# Designing a minibinder for FliW

The target is flagellar assembly factor FliW from Cohnella.

Target sequence: MLNGFNDRVFHFKGSVLGFDQFDDFKFFAAEENPSFGYLESVEDPSVGFVAVSPFHFFSGYQFEIEEKVKDELKLVKPEEVLVLSIIHVKNPFTESTVNLMAPLIINVTNNQGRQMILTQPSMYGTKEKLLVPSSKEGGEDAC

Starting binder sequence: NYYSILKFMLRVMRRQIKRRLGGISEGIKELLEIIKKYIDKGLNGEPSEEDAKKLDKYFSKVIDLYLAIQ

Predicted starting complex, target first:
């Protein structure tokens, strides 16, 4: 659950594309929905972005973390890994997309993270729809 | 739950509008409270089709402001 990471500061060291001048982001977990969070720059709190744990929304999403990234973040065990995907907020909100091609990889034991760009030609894009319309009888598919 | 996602988004947008603009006007505060009421109705039961349309209309106005200040 992302609630356990609320108020943590993750150290990305300028690795987040579009936010390369910002090293540290404070995480605000979504109490309202445990798959969501907000990352706010410590250096400039007016800068931030919404993120989601992608596995809840994209069944079958998987990838190998590069050995170089594992070494950089000092990852030893799979349970140390937190994966977040940046949301591109759209109007209407139902058109919002998720960058599945460039996940944020975070080691939760030391709060070190980086954005990793998936290198294999993949079925994952930078603008995957966050919300897929469900059948009215089918119930929820976004949460 | 879709309404729980909207509730979180409302909190984020309120926070960033306040930070980027140095405050929130009374008009925007009233709009945010109206939106919160509709979201809470969706969380507590099935909202009417009319309520859902009103929520979409009001929420879109706040999203426009949020995107404009990014």
């Amino acid at each position: 659950m992302l609630n356990g990471f609320n108020d943590r500061v993750f150290h990305f060291k300028g690795s987040v594309l579009g936010f390369d001048q910002f090293d540290d982001f404070k995480f605000f977990a979504a109490e309202e929905n445990p798959s969501f969070g907000y990352l706010e720059s410590v250096e400039d709190p007016s800068v931030g972005f919404v993120a989601v744990s992608p596995f809840h929304f994209f069944s079958g999403y998987q990838f190998e973390i590069e050995e170089k990234v594992k070494d950089e973040l000092k990852l030893v065990k799979p349970e140390e890994v937190l994966v977040l995907s940046i949301i591109h907020v759209k109007n209407p909100f139902t058109e919002s997309t998720v960058n599945l091609m460039a996940p944020l990889i975070i080691n939760v034991t030391n709060n070190q993270g980086r954005q990793m760009i998936l290198t294999q030609p993949s079925m994952y894009g930078t603008k995957e729809k966050l919300l897929v319309p469900s059948s009215k009888e089918g119930g929820e598919d976004a949460c | 739950n879709y309404y729980s996602i909207l509730k979180f988004m409302l909190r984020v947008m309120r926070r960033q509008i306040k930070r980027r603009l140095g405050g929130i006007s009374e008009g925007i505060k009233e709009l945010l409270e109206i939106i919160k009421k509709y979201i809470d109705k969706g969380l507590n039961g099935e909202p009417s089709e009319e309520d859902a349309k009103k929520l979409d209309k009001y929420f879109s106005k706040v999203i426009d402001l949020y995107l404009a200040i990014q």

All structures and binding outcomes here are computational predictions, and none has been measured.

## Asn1→Gln + Met9→Phe + Lys36→Glu

Problem: What do these binder mutations do to predicted binding, relative to the template (the best design so far, here the starting binder)?

Solution: They leave it about unchanged, so the template stays. In helix 1, Phe9 keeps methionine's hydrophobic contacts with target Val50, Val89 and Phe93 and adds Phe36 and Ile87, while a few contacts elsewhere lapse. Position 1 only grazes the target, and position 36 makes no lasting contact.

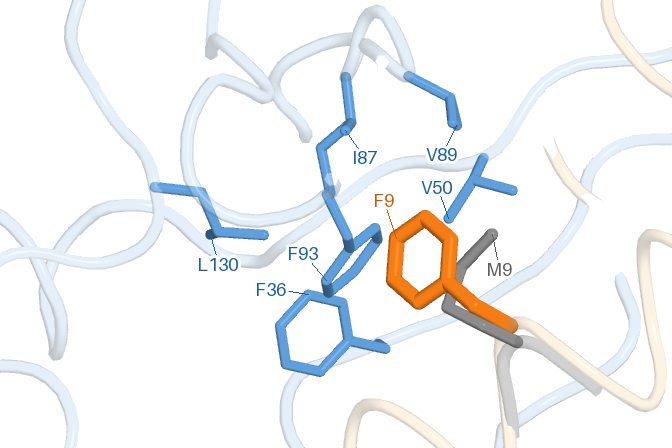
Met9→Phe near target Phe36, Val50, Ile87, Val89 and Phe93, with the old side chain gray, the new one orange and target residues blue. Each close-up shows one of several predicted models, with close polar atoms joined by dashes; the description keeps to bonds found in a majority of the models.

## Ser4→Thr + Arg15→Asn + Leu67→Val

Problem: How does predicted affinity change with these mutations?

Solution: It falls. Thr4 keeps the hydrogen bond to target Asn33, and Val67 gives up only marginal contacts. The likelier cost is Asn15: short and neutral, it loses arginine's salt bridge to target Glu40 and its packing against Phe28.

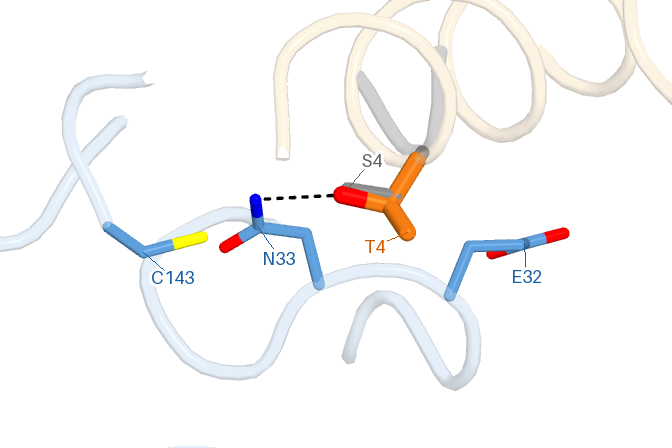
Ser4→Thr near target Glu32 and Asn33.

## Tyr2→His + Phe8→Tyr

Problem: Does Tyr2→His + Phe8→Tyr damage predicted binding?

Solution: It does, severely. His2 loses tyrosine's contacts with target Thr94 and Leu131. Phe8 lies against target Ala30, Glu32, Phe36, Gly37 and Tyr38; tyrosine keeps most of this packing and hydrogen-bonds to the backbone of Phe28 and Tyr38. Burying its hydroxyl may cost more than those bonds repay, though either mutation could be responsible.

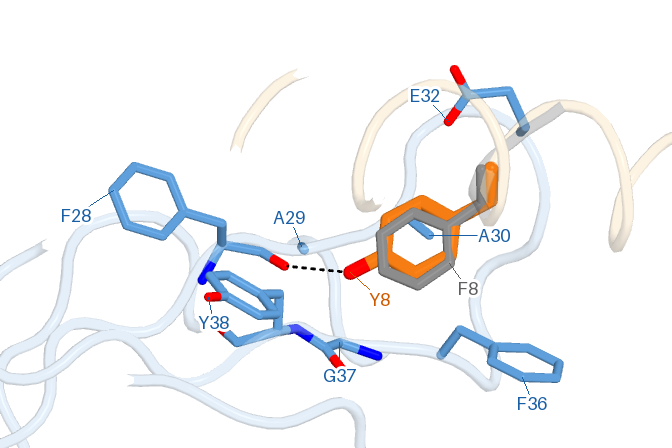
Phe8→Tyr near target Phe28, Ala30, Phe36 and Tyr38.

## Arg11→Gln + Arg20→Leu

Problem: Is this candidate a predicted improvement or regression over the template?

Solution: A large regression. Gln11 rests against target Phe28 but loses the salt bridge to Glu32 and the hydrogen bond to Ala29's backbone. Leu20 still touches target Ser46 but cannot hydrogen-bond to its backbone. Removing two positive charges plausibly suits this acidic surface poorly.

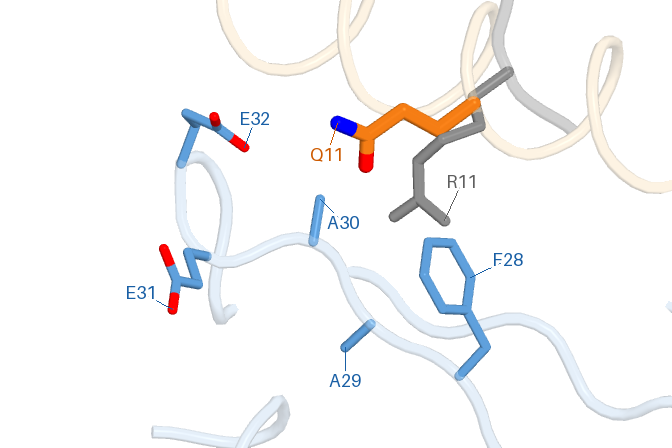
Arg11→Gln near target Phe28, Ala29 and Glu32.

## Asn1→Phe + Arg19→Asn + Ile63→Ser

Problem: What do these mutations do to modelled binding?

Solution: They impair it. Asn19 replaces a salt bridge to target Glu40 with a hydrogen bond, and Phe1 only brushes the target. In helix 3, small, polar Ser63 loses isoleucine's contact with target Phe93, as does nearby binder Phe59. Uncovering that aromatic ring is a plausible cost.

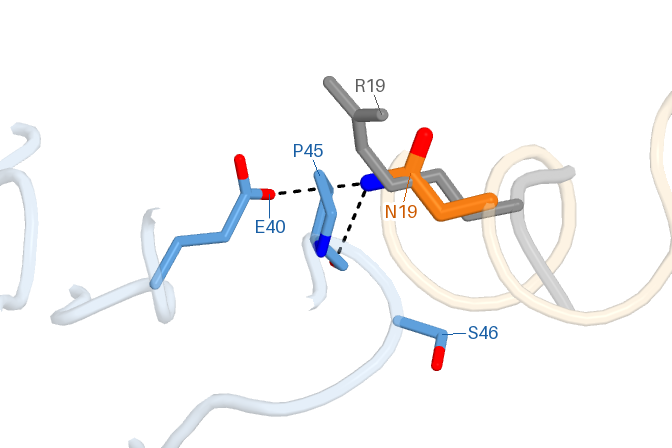
Arg19→Asn near target Glu40, Pro45 and Ser46.

## Phe8→Ile + Gln16→Lys + Ile63→Val

Problem: How does predicted affinity respond to these mutations?

Solution: It falls sharply. Ile8 reaches only target Asn33 and Phe36, suggesting that a branched side chain cannot cover the ring's footprint. Lys16 keeps a hydrogen bond to target Tyr38 but loses the one to Pro45's backbone, and the shorter Val63 no longer reaches target Phe93.

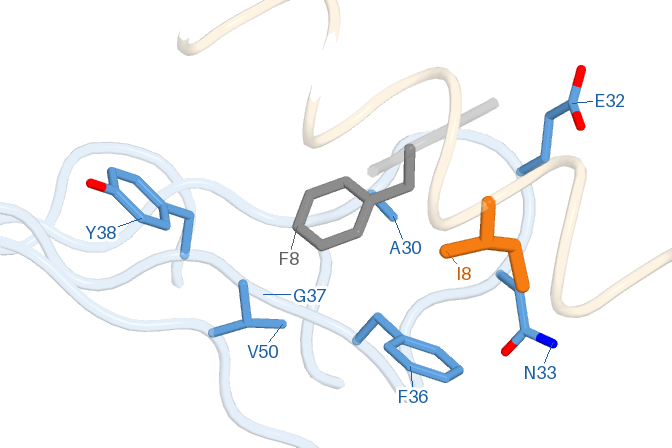
Phe8→Ile near target Ala30, Asn33, Phe36 and Tyr38.

## Phe8→Ile + Arg20→His + Phe59→Leu

Problem: Do these mutations harm predicted binding?

Solution: They do, badly. Ile8 again loses target Ala30, Glu32, Gly37 and Tyr38. His20 scarcely reaches target Ser46, and Leu59, in helix 3, only grazes target Phe93. Two similar outcomes cast suspicion on Ile8 without isolating it.

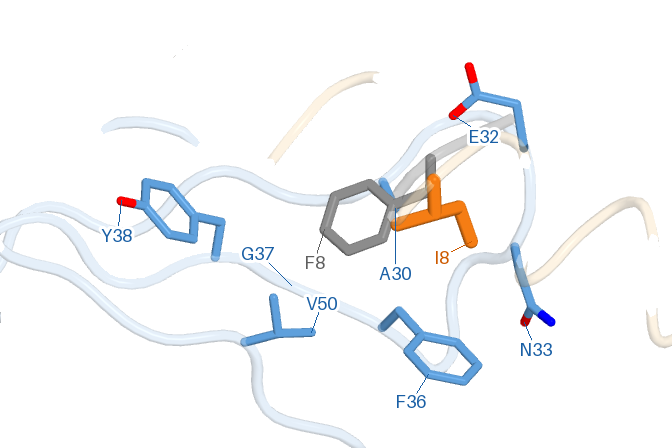
Phe8→Ile beside target Glu32, Phe36, Gly37 and Tyr38.

## Arg19→Ile + Ile63→Leu

Problem: In predicted binding, is Arg19→Ile + Ile63→Leu an improvement or a regression?

Solution: An improvement, and this candidate becomes the template. Ile19 gives up the salt bridge to target Glu40 but packs against the Pro45–Ser46 loop, while binder Gln16 gains a hydrogen bond to Glu40. Leu63 keeps contact with target Asn91 and Phe93, and binder Leu67 now meets Lys90. A closer nonpolar fit may explain the gain, though neither mutation is tested alone.

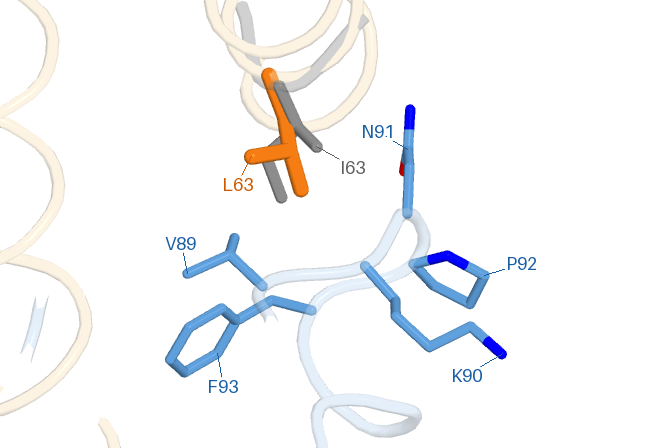
Ile63→Leu near target Lys90, Asn91 and Phe93.

## Phe8→Thr + Leu67→Ile

Problem: What does Phe8→Thr + Leu67→Ile do to computed binding?

Solution: It greatly impairs it. Small, polar Thr8 retains only target Phe36, probably leaving the ring's space unfilled. Ile67, in helix 3, shifts from target Val89 and Lys90 to Lys90 and Asn91.

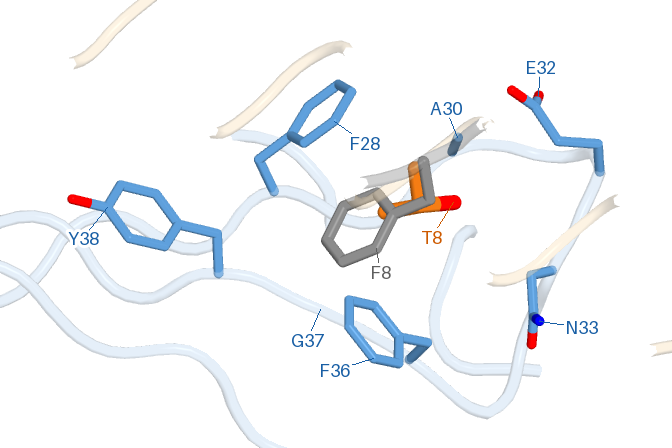
Phe8→Thr near target Ala30, Phe36 and Tyr38.

## Asn1→Tyr + Leu67→His

Problem: How does predicted affinity change with Asn1→Tyr + Leu67→His?

Solution: It drops steeply. At the binder's tip, Tyr1 gains packing against target His56 and Phe57. His67 loses target Lys90 but hydrogen-bonds to Val89's backbone. These contacts do not explain so large a drop.

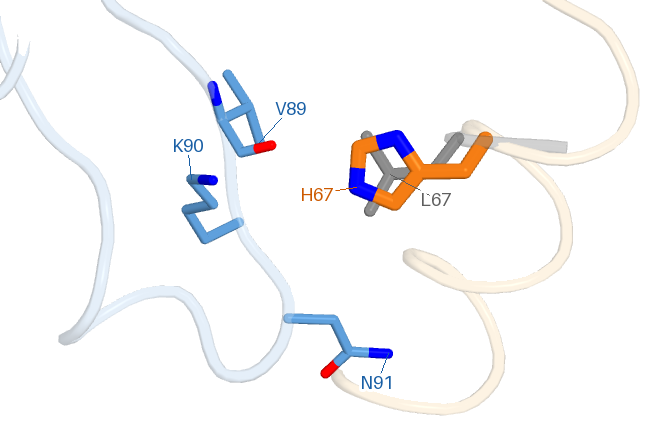
Leu67→His near target Val89, Lys90 and Asn91.

## Pro47→Leu + Glu49→Asp

Problem: Does Pro47→Leu + Glu49→Asp damage predicted binding?

Solution: It doesn't; binding is stable in the model, and the template stays. Binder positions 47, in a loop, and 49, in helix 3, make no lasting target contact before or after.

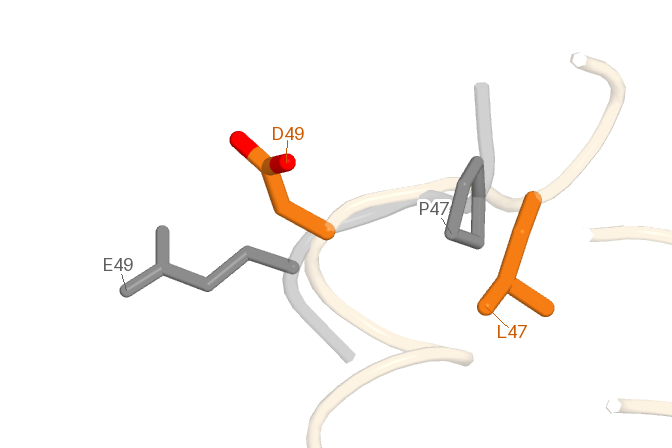
Pro47→Leu + Glu49→Asp, with no target residue near enough to draw.

## Phe8→Leu + Asp64→Glu + Gln70→His

Problem: Is this candidate a predicted improvement or regression?

Solution: A large regression. Leu8 is hydrophobic but keeps only target Ala30 and Phe36, suggesting that shape matters too. In helix 3, the longer Glu64 loses aspartate's hydrogen bond to target Asn91. Terminal His70 only skims the target.

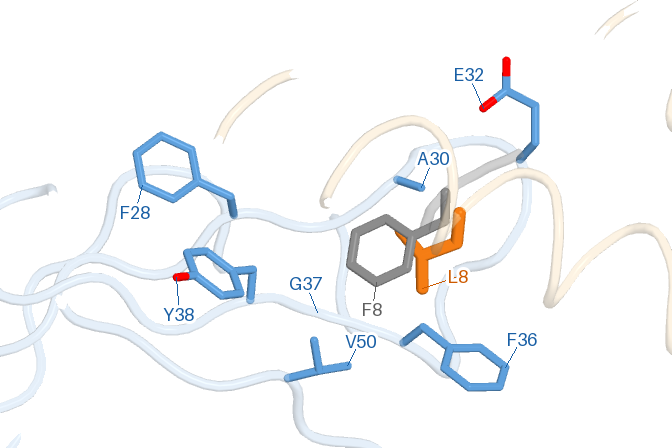
Phe8→Leu near target Ala30, Phe36, Gly37 and Tyr38.

## Ser4→Thr + Lys7→Ala + Ile34→Arg

Problem: What do these mutations do to predicted binding?

Solution: They enhance it, and this candidate becomes the template. Thr4 keeps the hydrogen bond to target Asn33 and trades one to Glu32's backbone for packing against both residues. Ala7 touches target Glu32, as lysine did. Arg34, in helix 2, makes no lasting contact. Snugger packing at this target loop may help, but the contacts single out no cause.

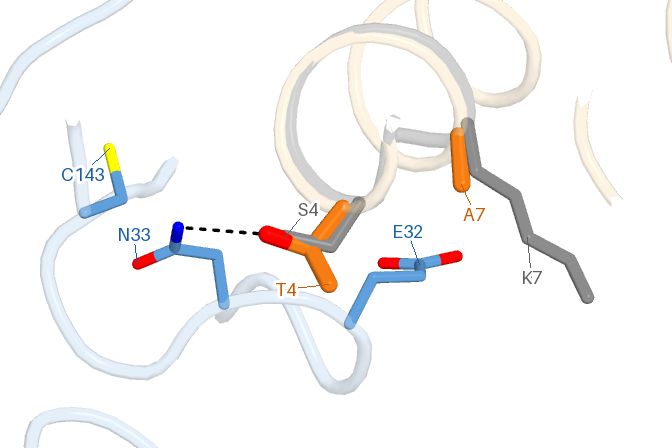
Ser4→Thr + Lys7→Ala near target Glu32 and Asn33.

## Phe8→Glu + Arg11→Asn

Problem: How does predicted affinity respond to Phe8→Glu + Arg11→Asn?

Solution: It falls sharply, and the binder shifts on the target. Glu8 leaves most of the ring's site to hydrogen-bond with target Ser35 and Phe36's backbone. Asn11 bonds to target Glu31 but loses the Glu32 salt bridge. A more negative binder face probably suits this acidic loop poorly.

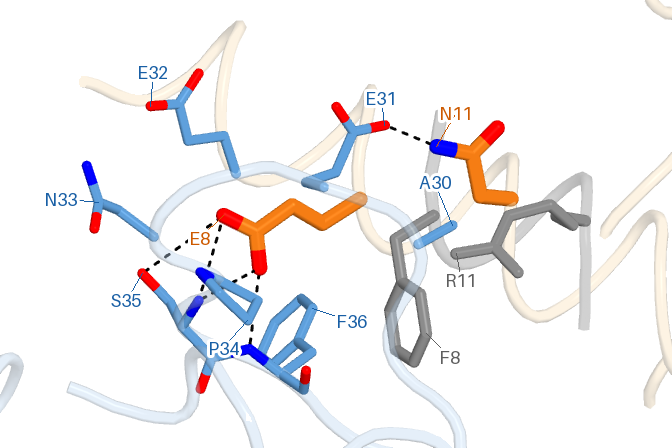
Phe8→Glu + Arg11→Asn near target Glu31, Glu32, Ser35 and Phe36.

## Tyr2→Val + Met9→Asn + Arg15→His

Problem: Do these mutations damage modelled binding?

Solution: They do, severely. Val2 loses target Thr94 and Leu131. Polar Asn9 keeps target Phe93 but leaves the hydrophobic Val50 and Val89. His15 packs against target Tyr38 and makes a hydrogen bond to Glu40 in place of the salt bridge. Any of these could contribute.

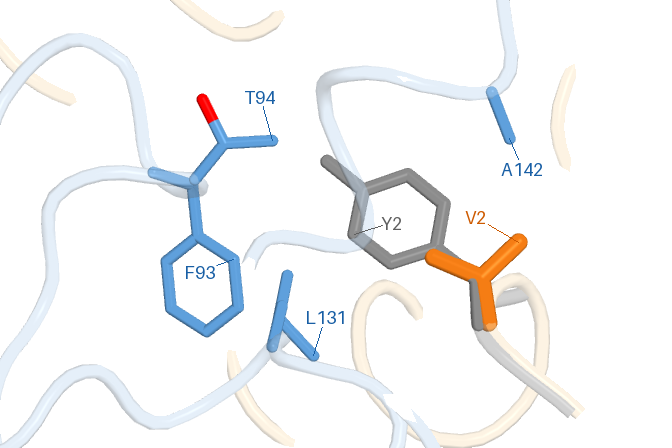
Tyr2→Val near target Thr94 and Leu131.

## Lys29→Glu + Glu49→Asp

Problem: Is Lys29→Glu + Glu49→Asp a predicted improvement or regression?

Solution: Neither; it performs on par, and the template stays. Neither binder position has a lasting target contact, which probably explains why even a charge reversal in helix 2 is tolerated.

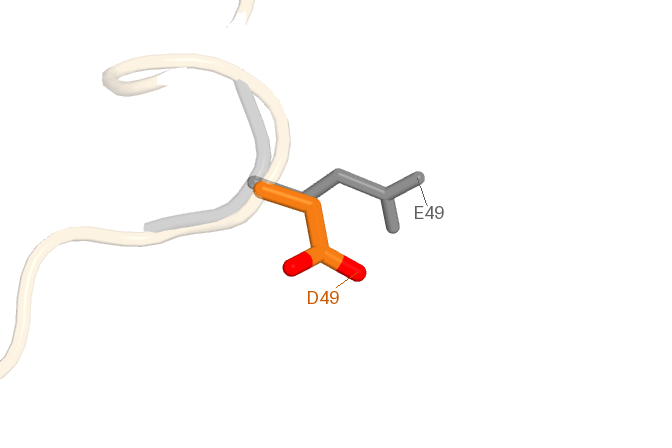
Glu49→Asp, with no target residue near enough to draw.

## Asn1→Ser + Lys18→Ala

Problem: What does Asn1→Ser + Lys18→Ala do to predicted binding?

Solution: It leaves it about unchanged, and neither mutation is kept. Ser1, like asparagine, only brushes target Asn33 and the target's tail. Position 18 lies in helix 1 but outside the interface.

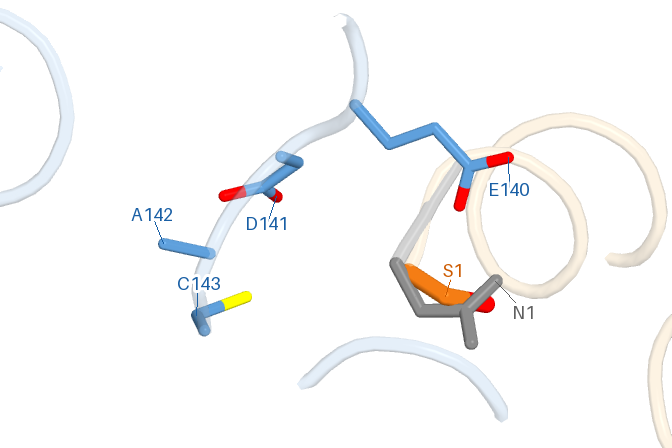
Asn1→Ser near target Glu140 and Cys143.

## Thr4→Ser + Met9→Ile

Problem: How does predicted affinity change with Thr4→Ser + Met9→Ile?

Solution: It holds steady, so the template stays. Ser4 loses packing but keeps the hydrogen bond to target Asn33, suggesting that threonine's methyl is dispensable. Ile9 loses target Val89 but still offers a nonpolar surface to Val50 and Phe93.

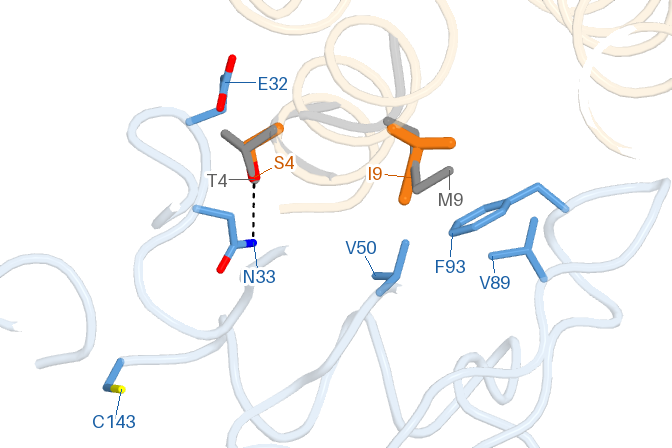
Thr4→Ser + Met9→Ile near target Asn33, Val50, Val89 and Phe93.

## Met9→Trp + Ile19→Thr

Problem: Does Met9→Trp + Ile19→Thr harm predicted binding?

Solution: It does, badly. Trp9 keeps methionine's contacts and adds target Ile87, but may be too bulky where phenylalanine fits. The more polar Thr19 loses target Pro45, and binder Gln16 loses its hydrogen bonds to Glu40 and Pro45's backbone. Either mutation could be responsible.

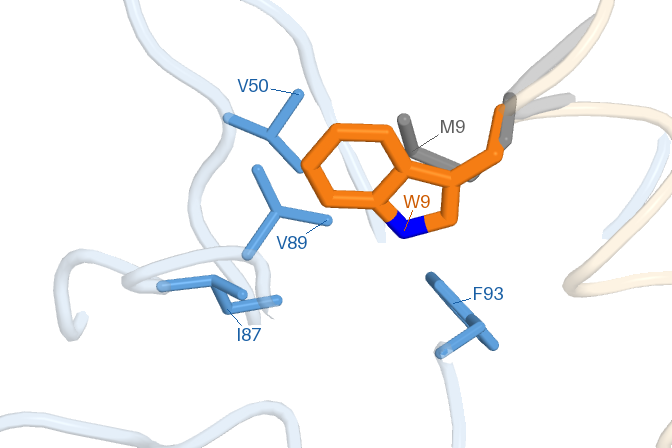
Met9→Trp near target Val50, Ile87, Val89 and Phe93.

## What FliW wants from a binder

The best design, predicted to bind better than the starting binder and with a confidently modelled interface, carries Ser4→Thr + Lys7→Ala + Arg19→Ile + Ile34→Arg + Ile63→Leu.

Final sequence: NYYTILAFMLRVMRRQIKIRLGGISEGIKELLERIKKYIDKGLNGEPSEEDAKKLDKYFSKVLDLYLAIQ

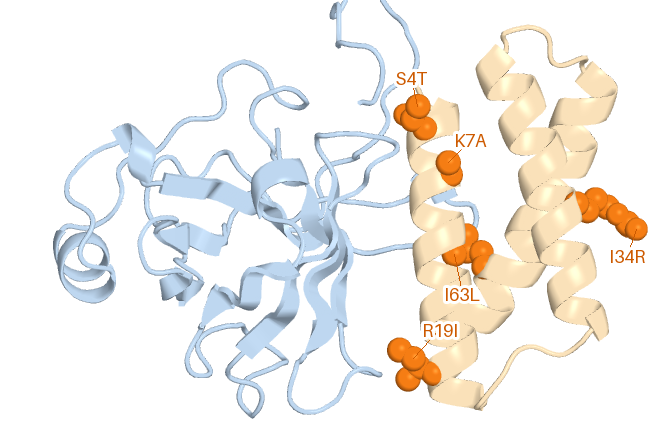
The final complex, with the target pale blue, the binder pale orange and mutated side chains as orange spheres.

Mutations are always tested in groups, so preferences at single positions are inferences. The predictions most consistently favor binder Phe8 against target Ala30, Glu32 and Phe36–Tyr38: every candidate replacing it fares far worse. They also favor hydrophobic cover for target Phe93, from binder Ile5, Leu6, Phe59, Leu63 and position 9, where methionine, phenylalanine or isoleucine serves. Tyr2 and Leu67 extend the packing.

Around this core, the predictions favor binder Arg11 and Arg15 opposite target Glu32 and Glu40, and Gln16, Ile19 and Arg20 along the target's Pro45–Ser46 loop. They favor a small hydroxyl side chain at position 4 for target Asn33, and binder Ser60 and Asp64 for target Asn91.

They argue against removing the interface arginines at 11, 15 and 20, shrinking positions 2, 59 or 63, placing asparagine or tryptophan at 9, and putting small polar residues at 19. Extra contacts alone do not ensure better predicted binding, and the mutations tried at binder positions 18, 29, 36, 47 and 49 appear to matter little.